Tuning a nanobody against a Parabacteroides WGR domain-containing protein

The target is a WGR domain-containing protein from Parabacteroides, with the sequence: MKKKFVIRKIMIGRESLYLYKGEYGNTFGYGINQVYEIKQFDAKEEAESIISQLGDGMYEIVEVYIK

The starting nanobody, numbered sequentially along its chain, is: QVQLQESGGGLVQAGGSLRLSCAASGNIFKVYDMGWYRQAPGKERELVASIDDGGSTNYADSVKGRFTISRDNAKNTVYLQMNSLKPEDTAVYYCAAIIRLRGSTGNTPGAARLYWGQGTQVTVSS

Modelled complex:
Amino acid sequence: MKKKFVIRKIMIGRESLYLYKGEYGNTFGYGINQVYEIKQFDAKEEAESIISQLGDGMYEIVEVYIK
Amino acid sequence: QVQLQESGGGLVQAGGSLRLSCAASGNIFKVYDMGWYRQAPGKERELVASIDDGGSTNYADSVKGRFTISRDNAKNTVYLQMNSLKPEDTAVYYCAAIIRLRGSTGNTPGAARLYWGQGTQVTVSS
Repeated sequence: MKKKFVIRKIMIGRESLYLYKGEYGNTFGYGINQVYEIKQFDAKEEAESIISQLGDGMYEIVEVYIK
Repeated sequence: QVQLQESGGGLVQAGGSLRLSCAASGNIFKVYDMGWYRQAPGKERELVASIDDGGSTNYADSVKGRFTISRDNAKNTVYLQMNSLKPEDTAVYYCAAIIRLRGSTGNTPGAARLYWGQGTQVTVSS
């Protein structure tokens, strides 16, 4: 099991969205079940740096464990 | 630094109407999502309605067709128009908002955070 960090966008009254891998900017989508689509970070500090660049919205960093 | 102030609660007969307001004040850079939650005695707090900064809305099934959420971005205020009120709508109603405050140095914005109001009582008598 490898520990990774992912970024999710917190919303009022709606499911949180996860930051996906993408070439052309910030893409968010539903569901942790598509773990290959979600951008994963090895260190929390990397995820923090990305959050500072995202700008609009409330974000949090979530620890996940991947085989 | 920021305050959410609810108003418009009170006592009303079943079938009546109330309009709640919630104004955000403080050193605000931007208000994103806003919403209303309610909590009846002995129950968990539940979503009533939400609205994002683009005007997209979401409602609990129990209030669809009776309640309308709206916002005035110039005033950083959210409203809840409650029509056809039922005794089961009796609860404390809480305003919630995701707000980014202005930074104290160089006007750099801070992180966006979730804020709550103190609540306003709505009582619907039969």

All the structures and binding effects described here come from computer prediction, not from experiments at the bench.

We begin with leucine in place of Asp52, in the nanobody's CDR2. The mutation is predicted to improve binding. The aspartate only grazes the target's Arg14, whereas leucine rests against both Arg14 and Met11. Nearby, the nanobody's Asn58 settles against Arg14, although its Ser56 loses a backbone hydrogen bond to that residue. Arginine has a long hydrocarbon stem beneath its charged tip, and that stem, together with the methionine, probably offers a good nonpolar surface. Leu52 goes into the baseline, the best design so far.

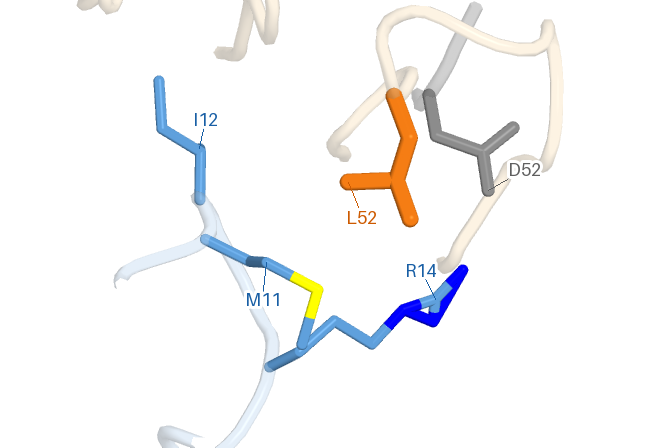
Leucine in place of Asp52 beside the target's Met11, Ile12 and Arg14, with the old side chain gray, the new one orange and target residues blue. The close-ups each come from a single predicted structure, whose polar contacts are dashed; a bond that most other predictions lack is treated as absent in the text.

Round two puts aspartate in place of Thr57, also in CDR2. This is predicted to be tolerated, with no real change in rank. Threonine hardly reaches the target's Arg14, while the new residue makes a backbone hydrogen bond to it, and the nanobody's Ser50 bonds to it as well. The added negative charge forms no salt bridge, however, and the baseline keeps its threonine.

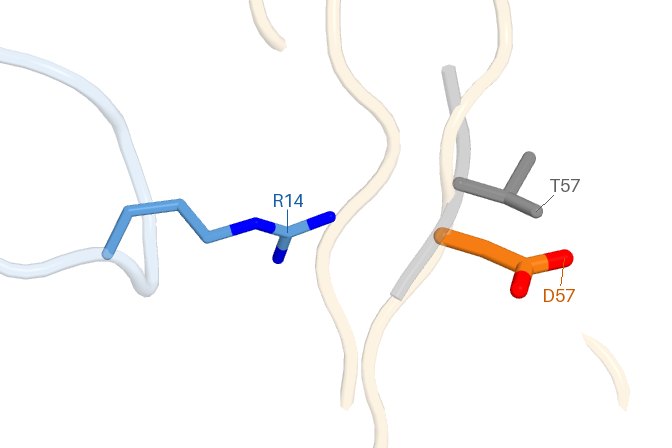
Aspartate in place of Thr57, with the target's Arg14.

In round three we move to CDR3, with tryptophan in place of Leu114. The design ranks better. In the baseline, leucine leans on the target's Ile12, and the broad indole ring spreads over Ile10, Ile12 and Met58. The nanobody's Tyr32 also regains a hydrogen bond to the target's Asp56. Covering more of this hydrophobic patch is the likely benefit, and Trp114 joins Leu52 in the baseline.

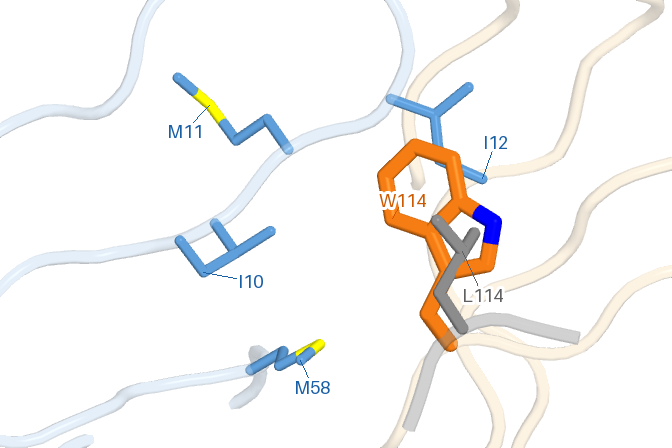
Tryptophan in place of Leu114, with the target's Ile10, Met11, Ile12 and Met58.

Next comes phenylalanine in place of Tyr32, in CDR1, and the design ranks about level. The ring still lies against the target's Asp56 and Gly57, but without a hydroxyl it cannot hydrogen bond to the aspartate. The nanobody's Lys30 loses its salt bridge to Asp56, while its Asp53 no longer sits close to that like charge. These changes may offset each other, and the hydroxyl looks dispensable. The baseline is unchanged.

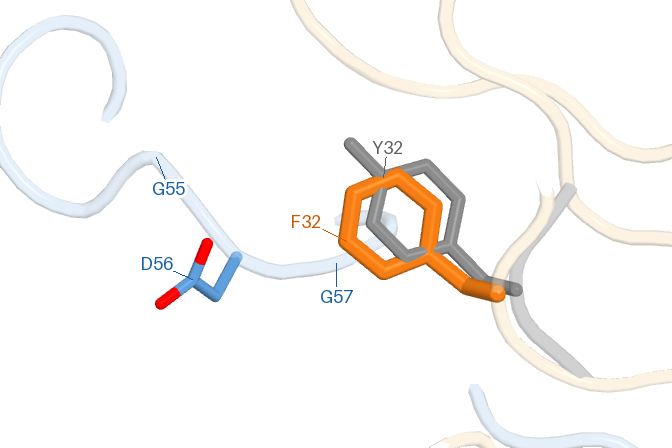
Phenylalanine in place of Tyr32, with the target's Gly55, Asp56 and Gly57.

Round five tries tyrosine in place of Ala96, at the base of CDR3. This is predicted to be severely damaging. Alanine just brushes the target's Ile12, and with tyrosine there is no reliable bound arrangement to inspect. One plausible reading is that the ring needs more room than this spot offers. We keep the alanine.

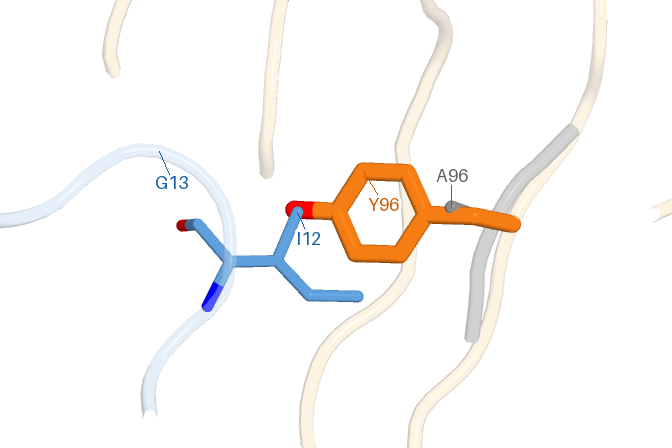
Tyrosine in place of Ala96, overlaid on the earlier design's pose, with the target's Ile12 and Gly13.

Back in CDR1, round six places arginine where Lys30 was. It is expected neither to help nor to hurt. Both side chains are long and positively charged, and both form a salt bridge with the target's Asp56, so they seem to do the same job. Lysine stays in the baseline.

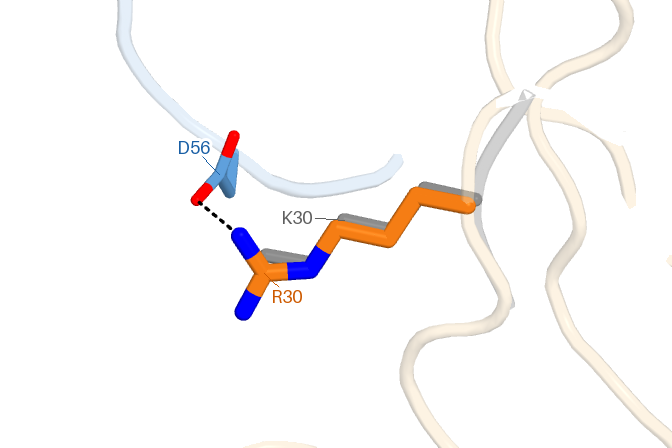
Arginine in place of Lys30, with the target's Asp56.

Round seven combines glutamate in place of Asp33, lysine in place of Ala112 and methionine in place of Trp114. The trio underperforms badly in silico. In the baseline, Asp33 in CDR1 lies against the target's Ile12 and hydrogen bonds to its backbone, Ala112 in CDR3 touches Met58, and Trp114 covers the hydrophobic patch. The variant cannot be placed on the target with confidence. A longer acid, a charge beside methionine or the missing ring could each be responsible, and none is carried forward.

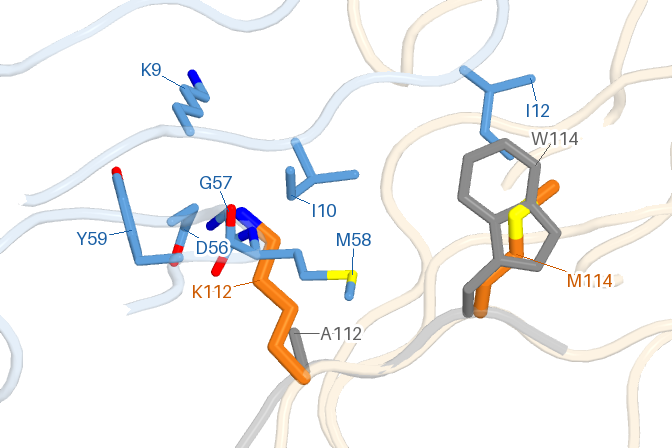
Methionine in place of Trp114 and lysine in place of Ala112, overlaid on the earlier pose, with target residues including Ile10, Ile12 and Met58.

For round eight we have aspartate in place of Leu52, aspartate in place of Gly54 and leucine in place of Trp114. Together they are predicted to impair binding greatly, and no dependable complex emerges. The mutations at 52 and 114 restore the starting residues, removing the side chains that cover the target's Met11, Arg14 and hydrophobic patch. Gly54, in CDR2, has no lasting contact with the target, and its part cannot be separated from theirs. The baseline stands.

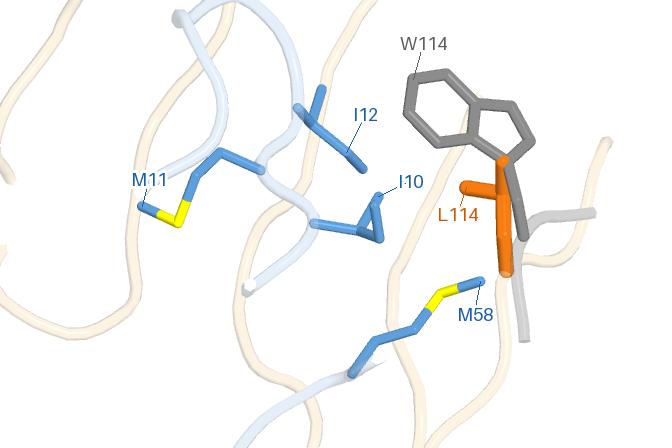
Leucine in place of Trp114, with the target's Ile10, Met11, Ile12 and Met58.

Round nine puts aspartate in place of the nanobody's Ser56, in CDR2. The prediction is that this is tolerated, without gain. Serine hydrogen bonds to the target's Arg14, but the aspartate scarcely touches it, despite the opposite charge. Over at the target's Asp56, the nanobody's Arg100 takes over the salt bridge from Lys30, and its Asp53 is no longer close by. An acid near an arginine does not guarantee a pairing, and we keep the serine.

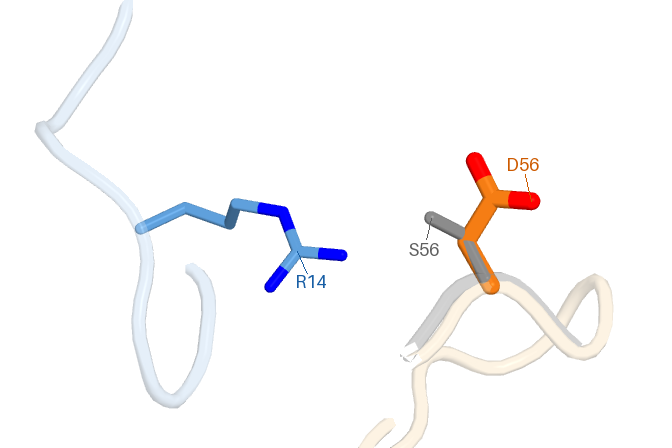
Aspartate in place of the nanobody's Ser56, with the target's Arg14.

In round ten the mutations are arginine in place of Phe29, aspartate in place of Leu52 and leucine in place of Trp114. This design ranks far worse. Position 29, in CDR1, makes no persistent target contact with either side chain. Asp52 lets go of the target's Met11 and Arg14, and Leu114 holds Ile12 but not Ile10 or Met58. The lost packing probably contributes, though an indirect effect of the arginine cannot be excluded. The set is dropped.

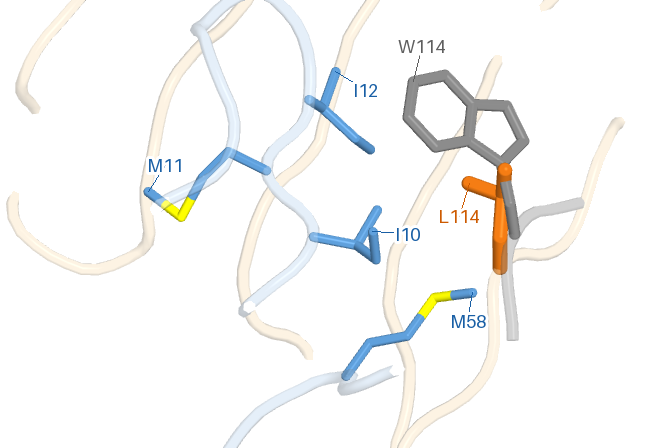
Leucine in place of Trp114, shown against the target's Ile10, Met11, Ile12 and Met58.

Round eleven brings tyrosine in place of Met34, again with aspartate in place of Leu52 and leucine in place of Trp114. The combination is expected to hurt. Residue 34, in CDR1, only skims the target's Ile12 before and after, and Leu114 again reaches Ile12 alone. This time Asp52 does form a salt bridge with the target's Arg14, yet that apparently fails to make up for the other changes. The baseline holds.

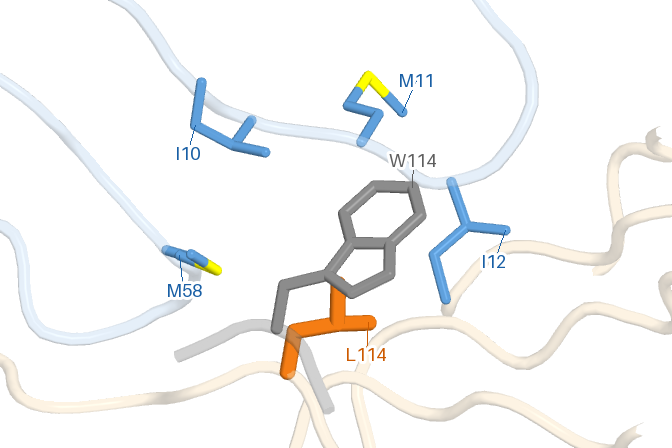
Leucine in place of Trp114, beside the target's Ile10, Met11, Ile12 and Met58.

With histidine in place of Ala96, round twelve underperforms by a wide margin in silico. Histidine presses on the target's Ile12, which alanine barely reaches, and the nanobody's Ile98 picks up Ile10. But its Tyr37 and Trp114 both lose Ile12, and Tyr32 loses its hydrogen bond to the target's Asp56. The larger residue seems to win its contact by displacing its neighbors, which fits the crowding suspected with tyrosine. Ala96 remains.

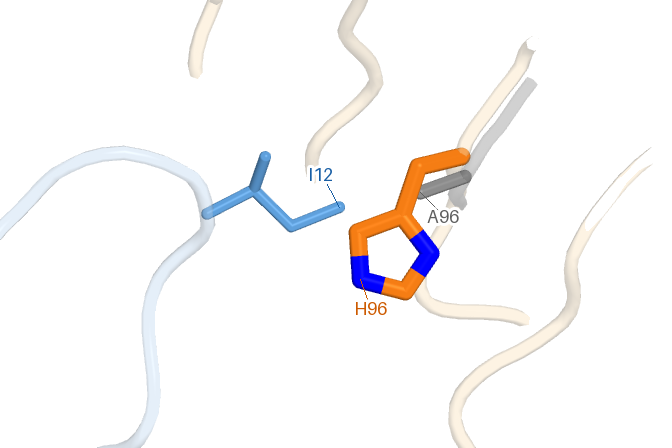
Histidine in place of Ala96, with the target's Ile12.

Round thirteen tests valine in place of Ser50, in CDR2. It is predicted to impair binding sharply. Serine sits against the target's Ile12 and hydrogen bonds to its backbone, whereas the valine variant yields no trustworthy pose. Valine is branched and has no hydroxyl, so it may both crowd the site and leave a backbone group without a partner. Serine is retained.

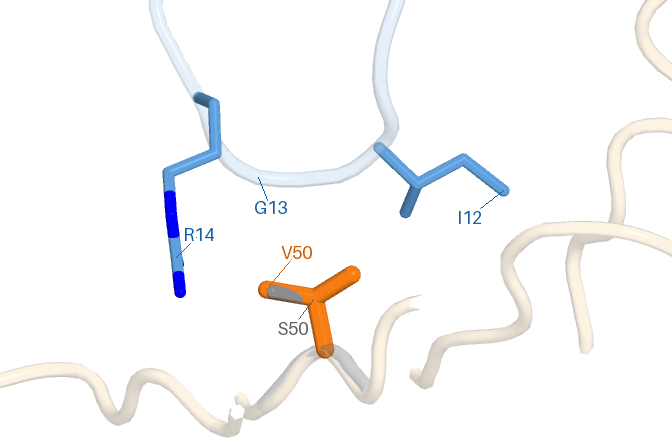
Valine in place of Ser50, overlaid on the earlier pose, with the target's Ile12, Gly13 and Arg14.

Round fourteen touches every CDR, with arginine in place of Tyr32, tryptophan in place of Asn58 and leucine in place of Ala96. The result ranks much worse, and its position on the target is uncertain. The residues replaced are the ring over the target's Asp56 and Gly57, the amide that bonds to the backbone of Gly13, and the small side chain beside Ile12. Enlarging position 96 is a suspect, given the earlier rounds, but this one cannot assign blame. The baseline takes none of them.

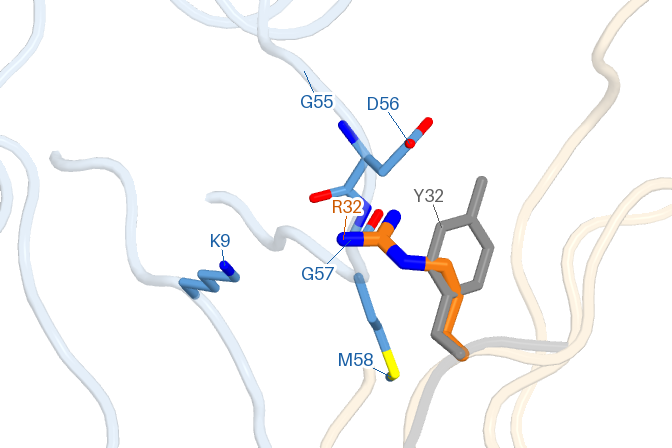
Arginine in place of Tyr32, overlaid on the earlier pose, with the target's Lys9, Gly55, Asp56, Gly57 and Met58.

In round fifteen we see histidine in place of Lys30, serine in place of Gly35 and methionine in place of Leu52. The set is predicted to be highly damaging, and there is no convincing complex. Histidine, being mostly neutral, would be a weaker partner for the target's Asp56. Serine adds a side chain right beside the target's Ile12, and methionine changes the shape presented to Met11 and Arg14. Any of these could matter, and all are left behind.

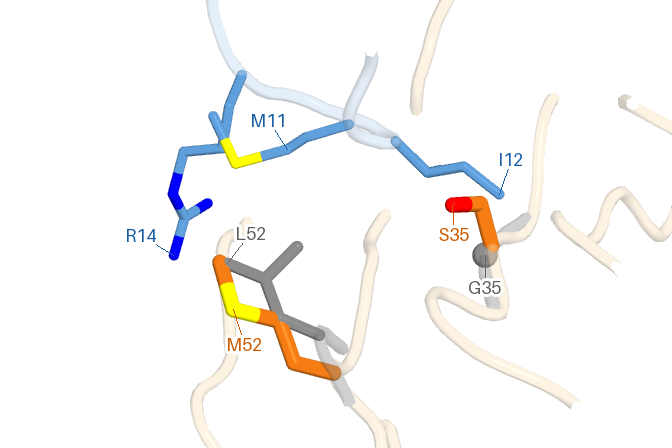
Methionine in place of Leu52 and serine in place of Gly35, overlaid on the earlier pose, with the target's Met11, Ile12 and Arg14.

Round sixteen has arginine in place of Asn58, in CDR2, and the rank hardly moves. Both residues rest against the target's Arg14, but arginine gives up the hydrogen bond to the backbone of Gly13 and brings like charges together. The nanobody's Ser50 gains a hydrogen bond to Arg14 while its Thr57 loses one. These contacts do not really explain why the cost is so small. Asparagine stays.

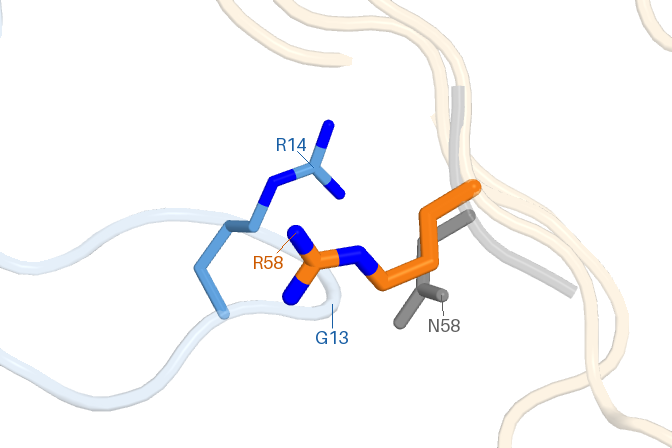
Arginine in place of Asn58, with the target's Gly13 and Arg14.

Round seventeen reworks CDR1, with isoleucine in place of Phe29, arginine in place of Lys30 and leucine in place of Tyr32. The combination is predicted to be advantageous. Residue 29 still has no stable target contact, and Arg30 keeps the salt bridge with the target's Asp56. Leu32 lies against Asp56 and Gly57 without the tyrosine's hydrogen bond.

CDR3 responds too. Arg100 forms a salt bridge with the target's Asp56, and Pro109 rests on that residue and makes a backbone-to-backbone hydrogen bond with Gly57. The nanobody's Ala112 leaves the target's Met58, and its Asp53 is no longer near Asp56. The reshaped CDR1 may let CDR3 settle more closely, but no single mutation can claim the credit, and Arg30 alone was neutral. All three enter the baseline.

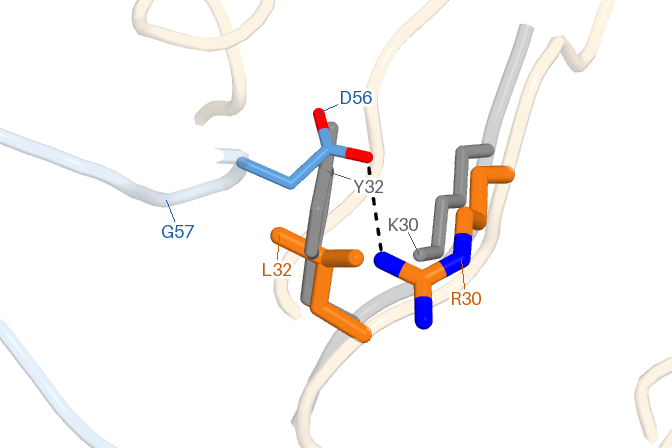
Leucine in place of Tyr32 and arginine in place of Lys30, with the target's Asp56 and Gly57.

Round eighteen puts leucine in place of Ile98, in CDR3. This is expected to hurt a great deal. Isoleucine nestles among the target's Met11, Ile12 and Met58, and with leucine no binding mode is predicted with confidence. The two are isomers that branch at different carbons, so shape probably matters here as much as hydrophobicity. We keep isoleucine.

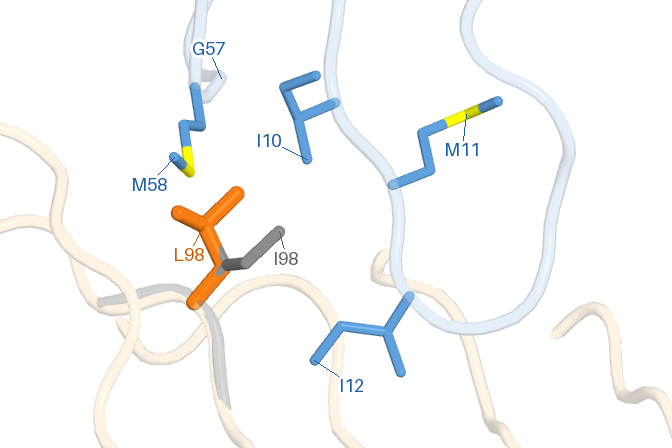
Leucine in place of Ile98, overlaid on the earlier pose, with the target's Ile10, Met11, Ile12, Gly57 and Met58.

The best design overall is therefore the one from round seventeen, carrying Ile29, Arg30, Leu32, Leu52 and Trp114. It ranks far better than the starting nanobody, though its predicted interface is only moderately confident.

Its sequence is: QVQLQESGGGLVQAGGSLRLSCAASGNIIRVLDMGWYRQAPGKERELVASILDGGSTNYADSVKGRFTISRDNAKNTVYLQMNSLKPEDTAVYYCAAIIRLRGSTGNTPGAARWYWGQGTQVTVSS

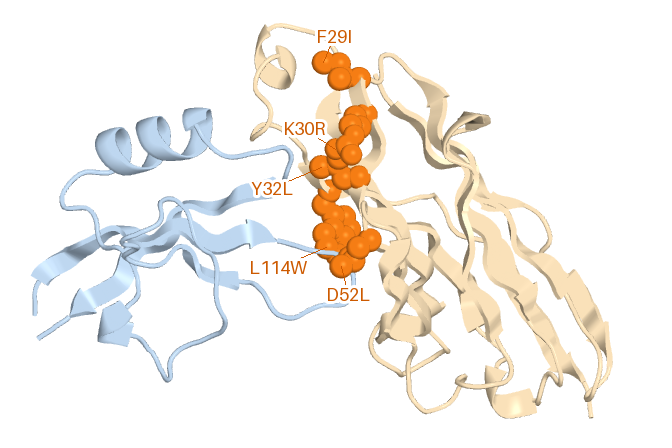
The whole final complex, with the target pale blue, the nanobody pale orange and side chains that differ from the start as orange spheres.

So what does this target want? The predictions favor close nonpolar cover of its Ile10, Met11, Ile12 and Met58, supplied by a large aromatic residue at nanobody position 114 and isoleucine at 98, with the framework's Tyr37 also against Ile12. They favor leucine at 52, lying on the target's Met11 and Arg14, over an aspartate. The backbone of the target's Ile12 is met by the nanobody's short, polar Asp33 and Ser50, and that of Gly13 by Asn58, although this last position accepts arginine.

Around the target's Asp56 and Gly57, the favored design offers positive charges at 30 and 100, a side chain at 32 that packs and need not hydrogen bond, and backbone pairing from Pro109 and Ala112. Acids at nanobody positions 56 and 57 bring no predicted gain. What the predictions advise against is bulk at 96, valine in place of the serine at 50, and the assumption that a swap as mild as leucine for Ile98 is safe.